User: Which surface does this antibody Fv cover on its target, a probable cytosine-specific DNA methyltransferase and putative transcriptional regulator from Planctomycetota?

Target: MRVEKLSDYVKVAEAAEILGVAQATLRIWAEDGKIPMHRNPANGYRLFRRADLERFLEEVAKPLKPR

Starting design: VH: QVQLQQSGPRLVRPSQTLSLTCAISGDSINSGISLWSWIRQSPSRGLEWLGRTIYMSRWTNDYAVSVKSRITVNPDTSRNQFTLQLNSVTPEDTALYYCARNANIDDDDVYDAFGYWGQGTLVTVSS VL: QSALTQPASVSGSPGQSITISCTGTSSDFGDDDTVNWYQQHPDKAPKVLLYEDSKRLSGVSSRFSGSKSGNTASLTISGLQAEDQADYHCSSLISRSSYVFGGGTKLTVL

The predicted pose of the binder on its target:
């Protein structure tokens, strides 16, 4: 099992850029529980795990089931 | 074009409830992600955000800590409007009250800056 | 007491550049918080100029520019014009229960 490092996370500006949305949109989604948000205990910065951002984009890429 | 039109009384007595209405035209209050806020302005305090209601498949509210115990913001989708109720007012609640909506990029992406404002309602709290 | 501090007033002559500062005073405000800028003429509601520190809203003149470093954001107005005479406010979304405005800066065009 790999131990997570801070390099596995990005700050809010980079996370928003990865998702292609405004920073306010990402922060609102996170506050509503739509995407996990963390904080750096040393400085309080918002952190987003790269894997969670990738998973979010993977869900967007899934086509809807045919009816 | 989204427009916000305010209504409500201009004089409220101390200890009573201040109630204001913001009617929306040009879009539905629940179409896409939108932040619907109340903001007030006074010479002594400047601009002060009071709270918001937001629609994302359901309505949720966020209130400023300074007024959280006294404030309610309610959406009304059937009338395409939202309201402010501020209980137990004192003369320190005298201010110019605005309703506002965030600026938006599209239906799914928003800024936290307020791009649309009502005309303002000067509310005096006095005996 | 505002969590964002602005100078009370600044002045400049037509054609000059001026800068208005906005400095966070709360431990909750930091590098990963963004700043918005508003212009407010007398008897009117504020109008958004900049969001996310430096991005201009559509239709806002390129004479308005912004930056942020650490706890301090700056609005710069180049090529100052008479109609730029107004109050200017910074703001930031700190948390779900904290959206704050600076105290405002009155710009006088001499």
């Amino acid at each position: 099992m790999r131990v997570e490092k801070l390099s596995d996370y990005v700050k809010v500006a980079e996370a928003a850029e990865i998702l292609g949305v405004a920073q306010a949109t990402l922060r609102i989604w996170a506050e509503d529980g739509k995407i996990p948000m963390h904080r750096n205990p040393a400085n309080g910065y918002r952190l987003f795990r790269r894997a969670d951002l990738e998973r979010f984009l993977e869900e967007v890429a899934k086509p809807l089931k045919p009816r | 074009q989204v427009q916000l039109q305010q209504s409500g009384p201009r004089l409220v007595r101390p200890s009573q409830t201040l109630s204001l209405t913001c009617a929306i035209s040009g879009d539905s209050i629940n179409s896409g992600i939108s932040l619907w806020s109340w903001i007030r302005q006074s010479p002594s305090r400047g601009l002060e955000w009071l709270g918001r209601t937001i629609y994302m498949s359901r309505w949720t509210n966020d209130y400023a800590v300074s007024v959280k115990s006294r404030i309610t913001v309610n959406p009304d989708t059937s009338r395409n409007q939202f309201t402010l109720q501020l209980n137990s007012v004192t003369p320190e609640d005298t201010a110019l009250y605005y309703c506002a909506r965030n600026a938006n990029i599209d239906d799914d992406d928003v800024y936290d800056a307020f791009g649309y404002w009502g005309q303002g309602t000067l509310v005096t709290v006095s005996s | 007491q505002s969590a964002l501090t602005q100078p009370a007033s600044v002045s400049g002559s037509p054609g000059q550049s001026i800068t208005i500062s906005c400095t966070g005073t709360s431990s909750d405000f930091g590098d990963d918080d963004t700043v918005n800028w508003y212009q407010q003429h007398p008897d009117k509601a504020p109008k958004v100029l900049l969001y996310e520190d430096s991005k201009r809203l559509s239709g806002v003149s390129s004479r308005f520019s912004g930056s942020k470093s650490g706890n301090t954001a700056s609005l710069t107005i180049s090529g100052l014009q008479a109609e730029d005479q107004a109050d200017y406010h910074c703001s930031s979304l700190i948390s779900r229960s904290s959206y704050v405005f600076g105290g405002g800066t009155k710009l006088t065009v001499l």

Advisor: It covers a mostly helical stretch from V21 to D32, plus strand residues Y45 and R46. All structures and binding outcomes here are computed, not measured. Numbering is sequential along each chain; binder residues carry VH or VL, and unprefixed residues are the target's.

User: Would L to Y at VH position 35, with E to L at VL position 52, tighten or loosen the grip?

Advisor: Loosen it greatly, in the prediction. VH L35 in CDR-H1 rests against I28, and VL E52 in CDR-L2 hydrogen-bonds to Q23's backbone. The variant cannot be placed reliably, so the cause is unclear.

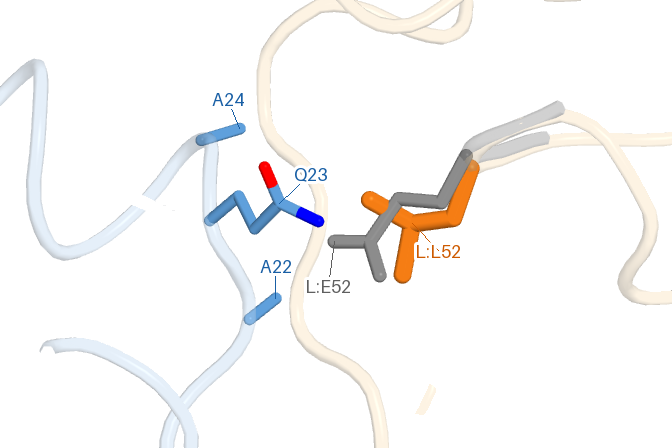
VL E52L near A22, Q23 and A24, overlaid on the earlier pose, with the old side chain gray, the new orange and the target blue. Each close-up shows one of several predicted models, with close polar atoms joined by dashes; the text follows the consensus of the predictions, so the two can differ.

User: Does M to N at VH position 56 gain or lose affinity?

Advisor: It loses predicted affinity. This CDR-H2 methionine touches I28 and D32. Asparagine keeps I28 and hydrogen-bonds to D32, which perhaps cannot replace the longer side chain's packing.

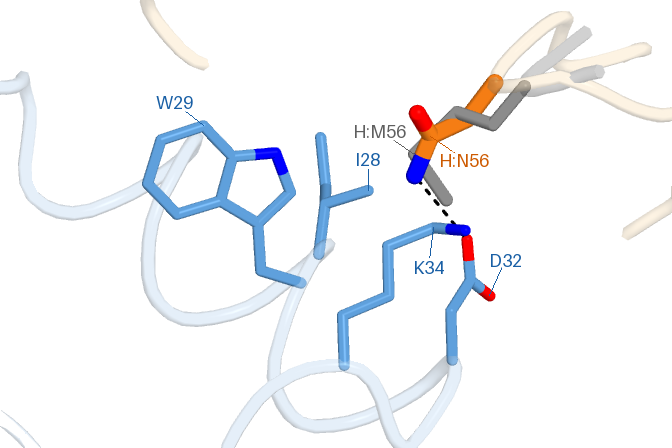
VH M56N near I28, W29, D32 and K34.

User: Should L to V at VH position 35, with E to S at VL position 52, help engagement?

Advisor: No, it should hinder it severely. Shorter side chains might fall short of I28 and Q23, but no dependable pose supports that guess.

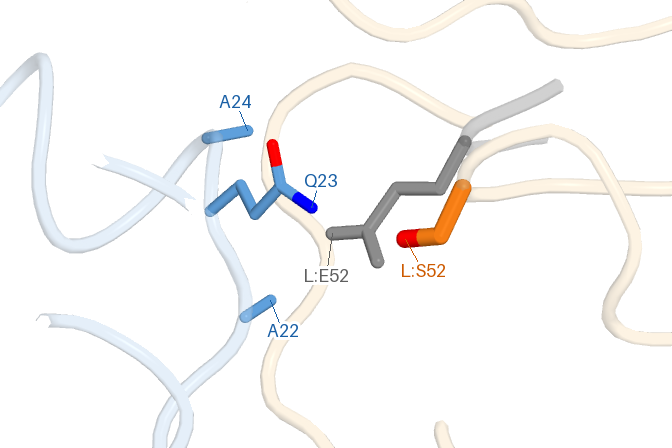
VL E52S near A22, Q23 and A24.

User: Assess S to Y at VL position 95 with R to Y at VL position 96.

Advisor: Expect lower affinity. In CDR-L3, VL Y95 stays peripheral, while VL Y96 meets E31 and M37 without arginine's backbone bond to E31. Neighboring backbone bonds to R27 and R46 also vanish, suggesting a shifted loop.

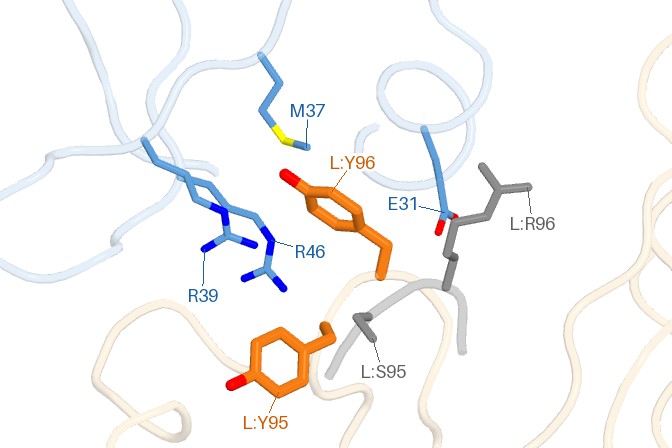
VL S95Y and R96Y near E31, M37, R39 and R46.

User: Does D to F at VH position 108, with L to Y at VL position 93, make it stick better?

Advisor: Yes, predicted binding improves, making this the baseline. VH F108 in CDR-H3 reaches nonpolar V21, where aspartate contributed little contact. VL Y93 keeps leucine's R27 contacts, adds I28 and hydrogen-bonds to E31. Either substitution could be responsible.

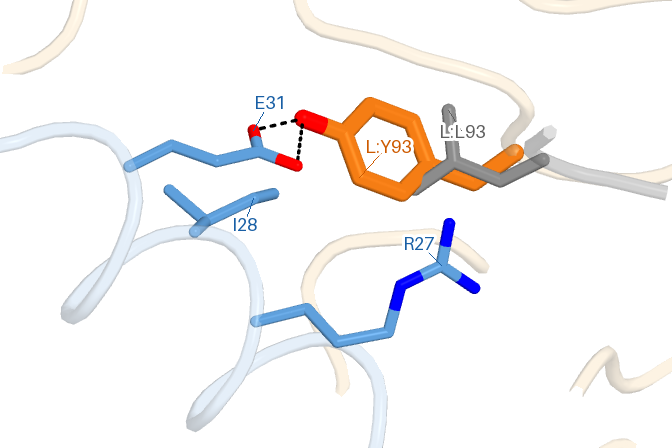
VL L93Y near R27, I28 and E31.

User: Is M to N at VH position 56 an improvement on this baseline?

Advisor: No, a large predicted step backward. Methionine now lies against D32 and K34, whereas asparagine hardly reaches the target. Again, length seems to matter.

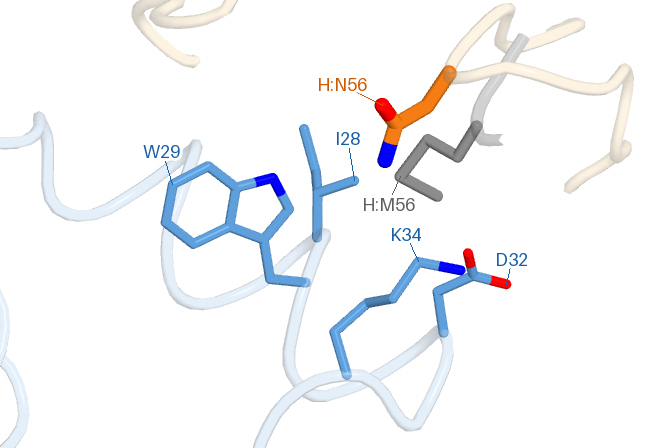
VH M56N near I28, W29, D32 and K34.

User: Would S to E at VH position 57, with T to Y at VL position 34, tighten the grip?

Advisor: It should loosen it sharply. The original residues only graze K34 and Q23, respectively, and without a reliable new pose, contacts cannot explain the loss.

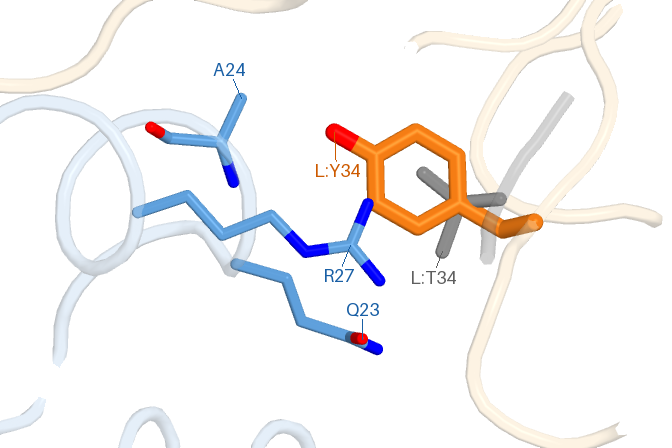
VL T34Y near Q23, A24 and R27.

User: Does Y to W at VH position 111, with I to T at VL position 94, gain affinity?

Advisor: It loses much of its predicted affinity. Tryptophan in CDR-H3 adds W29 to tyrosine's T25 and I28 contacts, while VL T94 drops a backbone bond to R27. Extra bulk or the missing bond may be responsible.

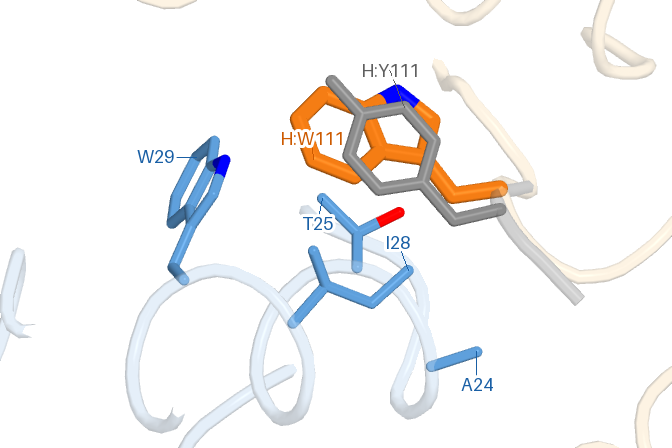
VH Y111W near A24, T25, I28 and W29.

User: Would you expect F to M at VH position 108, with D to Y at VH position 112, to help?

Advisor: No, it should hinder engagement. VH Y112 keeps A24 and adds R27 and I28, but VH M108 loses V21. Surrendering that packing, or a negative charge near R27, may outweigh the additions.

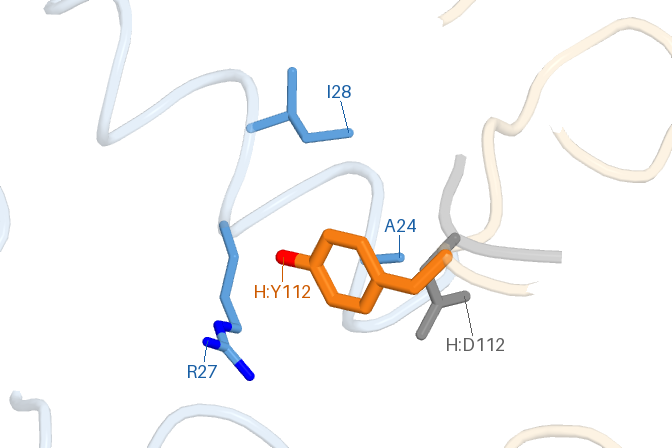
VH D112Y near A24, R27 and I28.

User: Assess D to W at VL position 32 with Y to L at VL position 93.

Advisor: Expect a steep affinity loss. The substitutions remove CDR-L1 aspartate's salt bridge to R46 and tyrosine's hydrogen bond to E31. Both plausibly matter, though the new pose is uncertain.

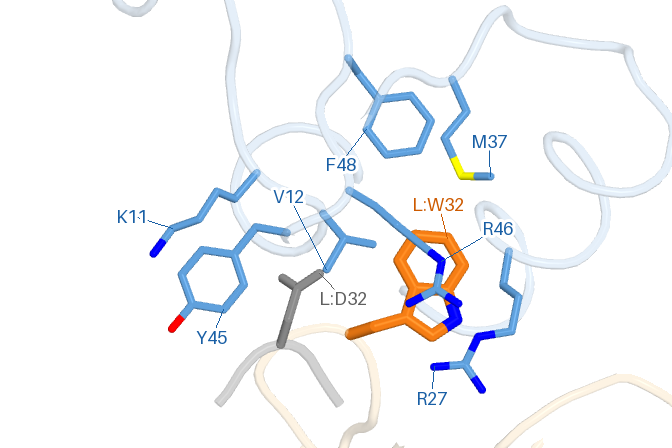
VL D32W near K11, R27, Y45 and R46.

User: Does Y to T at VH position 111 make it stick better?

Advisor: Yes, modelled binding improves, and this becomes the baseline. Threonine gives up packing against T25 and I28, merely brushing A24. Elsewhere, VH R52 gains a salt bridge to E31, while VL Y93 loses its backbone bond to R27. A smaller residue may let the surrounding loops settle better.

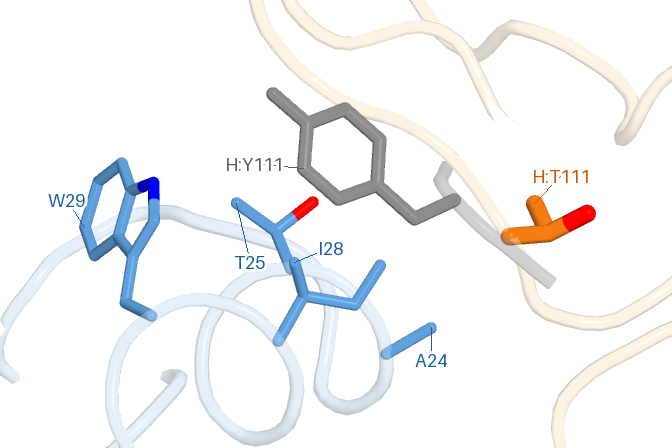
VH Y111T near A24, T25, I28 and W29.

User: Is L to I at VH position 35, with D to E at VL position 33, an improvement?

Advisor: Yes, a predicted improvement and the new baseline. VH I35 still meets I28, while VL E33 gives up a salt bridge to R46. VL D32 gains packing against R46, and VH V110 against A24. The fit may be closer, but neither substitution can be credited alone.

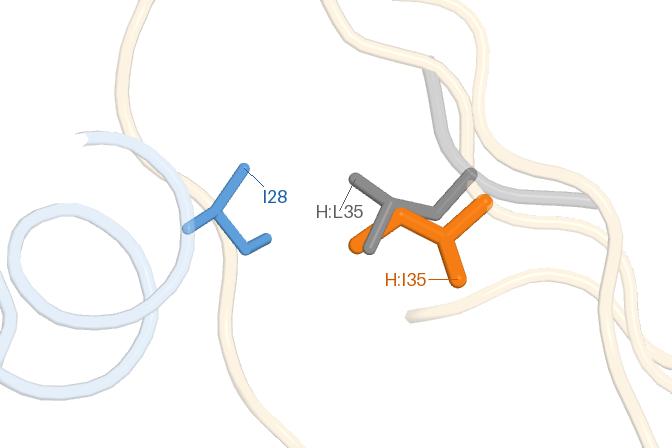
VH L35I beside I28.

User: Would V to I at VH position 110, with S to V at VL position 95, tighten or loosen the grip?

Advisor: Loosen it greatly, as modelled. VH I110 keeps its backbone bond to T25 but loses A24. VL V95 stays peripheral, yet its neighbors lose bonds to E31 and R46, suggesting that added bulk unsettles the loops.

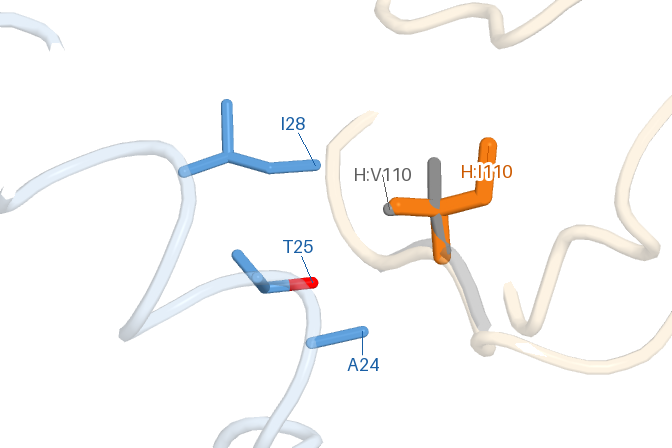
VH V110I near A24, T25 and I28.

User: Does I to Y at VH position 35, with T to H at VL position 34, gain or lose affinity?

Advisor: Predicted affinity falls sharply. VH Y35 retains I28 and VL H34 now leans on Q23, but VH R58 loses its salt bridge to D32, and packing against W29 and A24 diminishes. The rings may displace their neighbors.

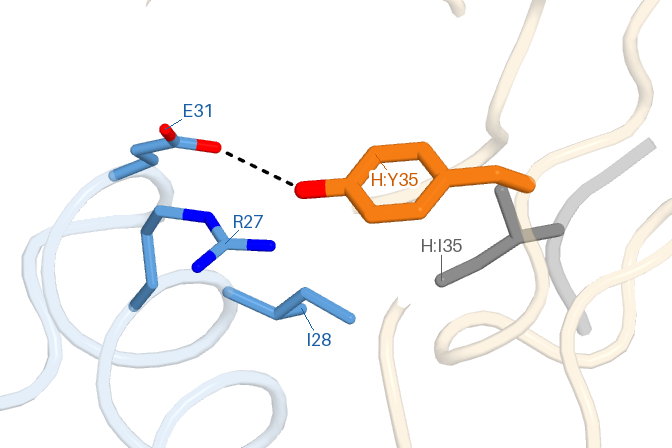
VH I35Y near R27, I28 and E31.

User: Should E to P at VL position 33 help engagement?

Advisor: No, it should hinder it badly. Glutamate skims R27 and R46; proline instead meets A13 and Q23, while VL D31 and VL D32 lose hydrogen bonds to Y45 and R46. Proline's constrained backbone probably reshapes CDR-L1.

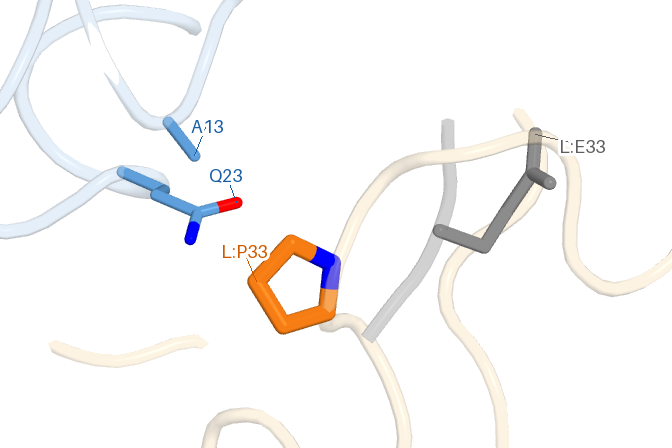
VL E33P near A13 and Q23, with the old binder overlaid on the new pose.

User: Assess D to G at VH position 109 with T to E at VL position 34.

Advisor: Expect much lower affinity. VH D109 touches V21 and hydrogen-bonds to T25 and A22's backbone; glycine forfeits all this. VL E34 gains a salt bridge to R27, apparently without compensating.

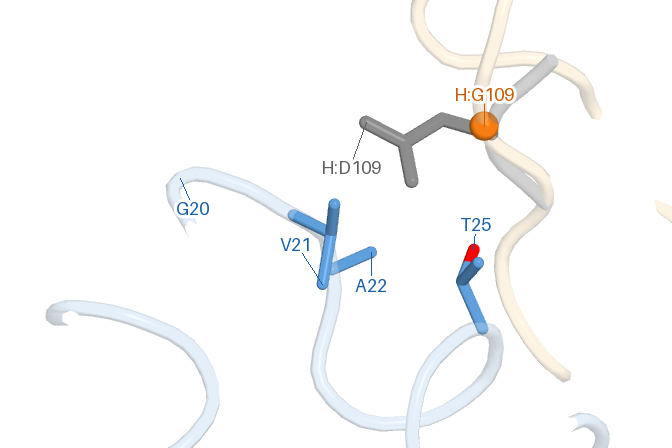
VH D109G near G20, V21, A22 and T25.

User: Does D to R at VL position 32, with Y to Q at VL position 93, make it stick better?

Advisor: No, predicted binding is far worse. VL R32 keeps Y45 but loses R46, plausibly through charge repulsion. VL Q93 loses E31 and scarcely reaches R27.

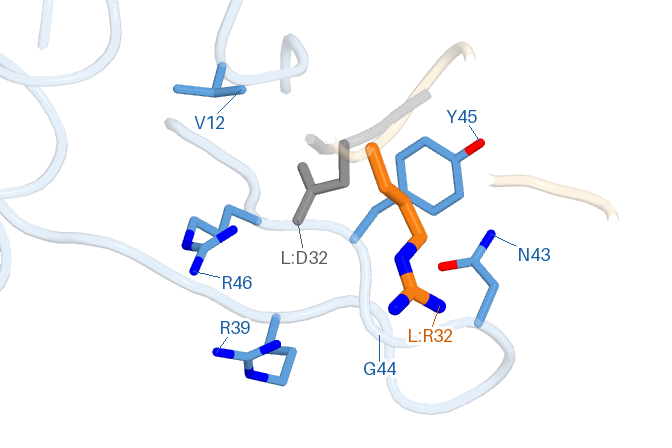
VL D32R near R39, G44, Y45 and R46.

User: Which design comes out best?

Advisor: The baseline carrying VH I35, VH F108, VH T111, VL E33 and VL Y93. It is predicted to bind far better than the start, with a confidently modelled interface.

Final design: VH: QVQLQQSGPRLVRPSQTLSLTCAISGDSINSGISIWSWIRQSPSRGLEWLGRTIYMSRWTNDYAVSVKSRITVNPDTSRNQFTLQLNSVTPEDTALYYCARNANIDDFDVTDAFGYWGQGTLVTVSS VL: QSALTQPASVSGSPGQSITISCTGTSSDFGDDETVNWYQQHPDKAPKVLLYEDSKRLSGVSSRFSGSKSGNTASLTISGLQAEDQADYHCSSYISRSSYVFGGGTKLTVL

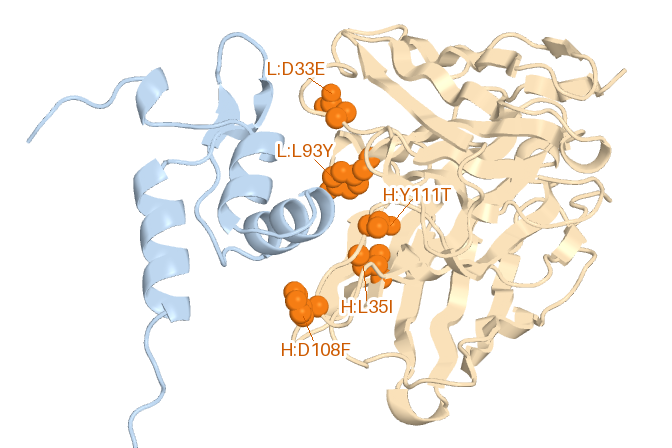
The final complex, with the target pale blue, the binder pale orange and changed side chains as orange spheres.

User: What does this target want from a binder?

Advisor: The predictions favor complementary charges: acidic VL D32 and VH D112 opposite R46 and R27, and basic VH R52 and VH R58 opposite E31 and D32. They favor hydrogen-bonding carboxylates at VH D109 and VL E52, nonpolar packing from VH I35, VH M56 and VH V110, aromatics at VH F108 and VL Y93, and a small residue at VH position 111.

They disfavor asparagine at VH position 56 and proline at VL position 33. Paired substitutions also caution, less conclusively, against tyrosine at VH position 35, larger residues at VL positions 34 and 95, and removing the acids at VL position 32 or VH position 109. Avoid adding contacts at the expense of the backbone hydrogen bonds to Y45 and R46.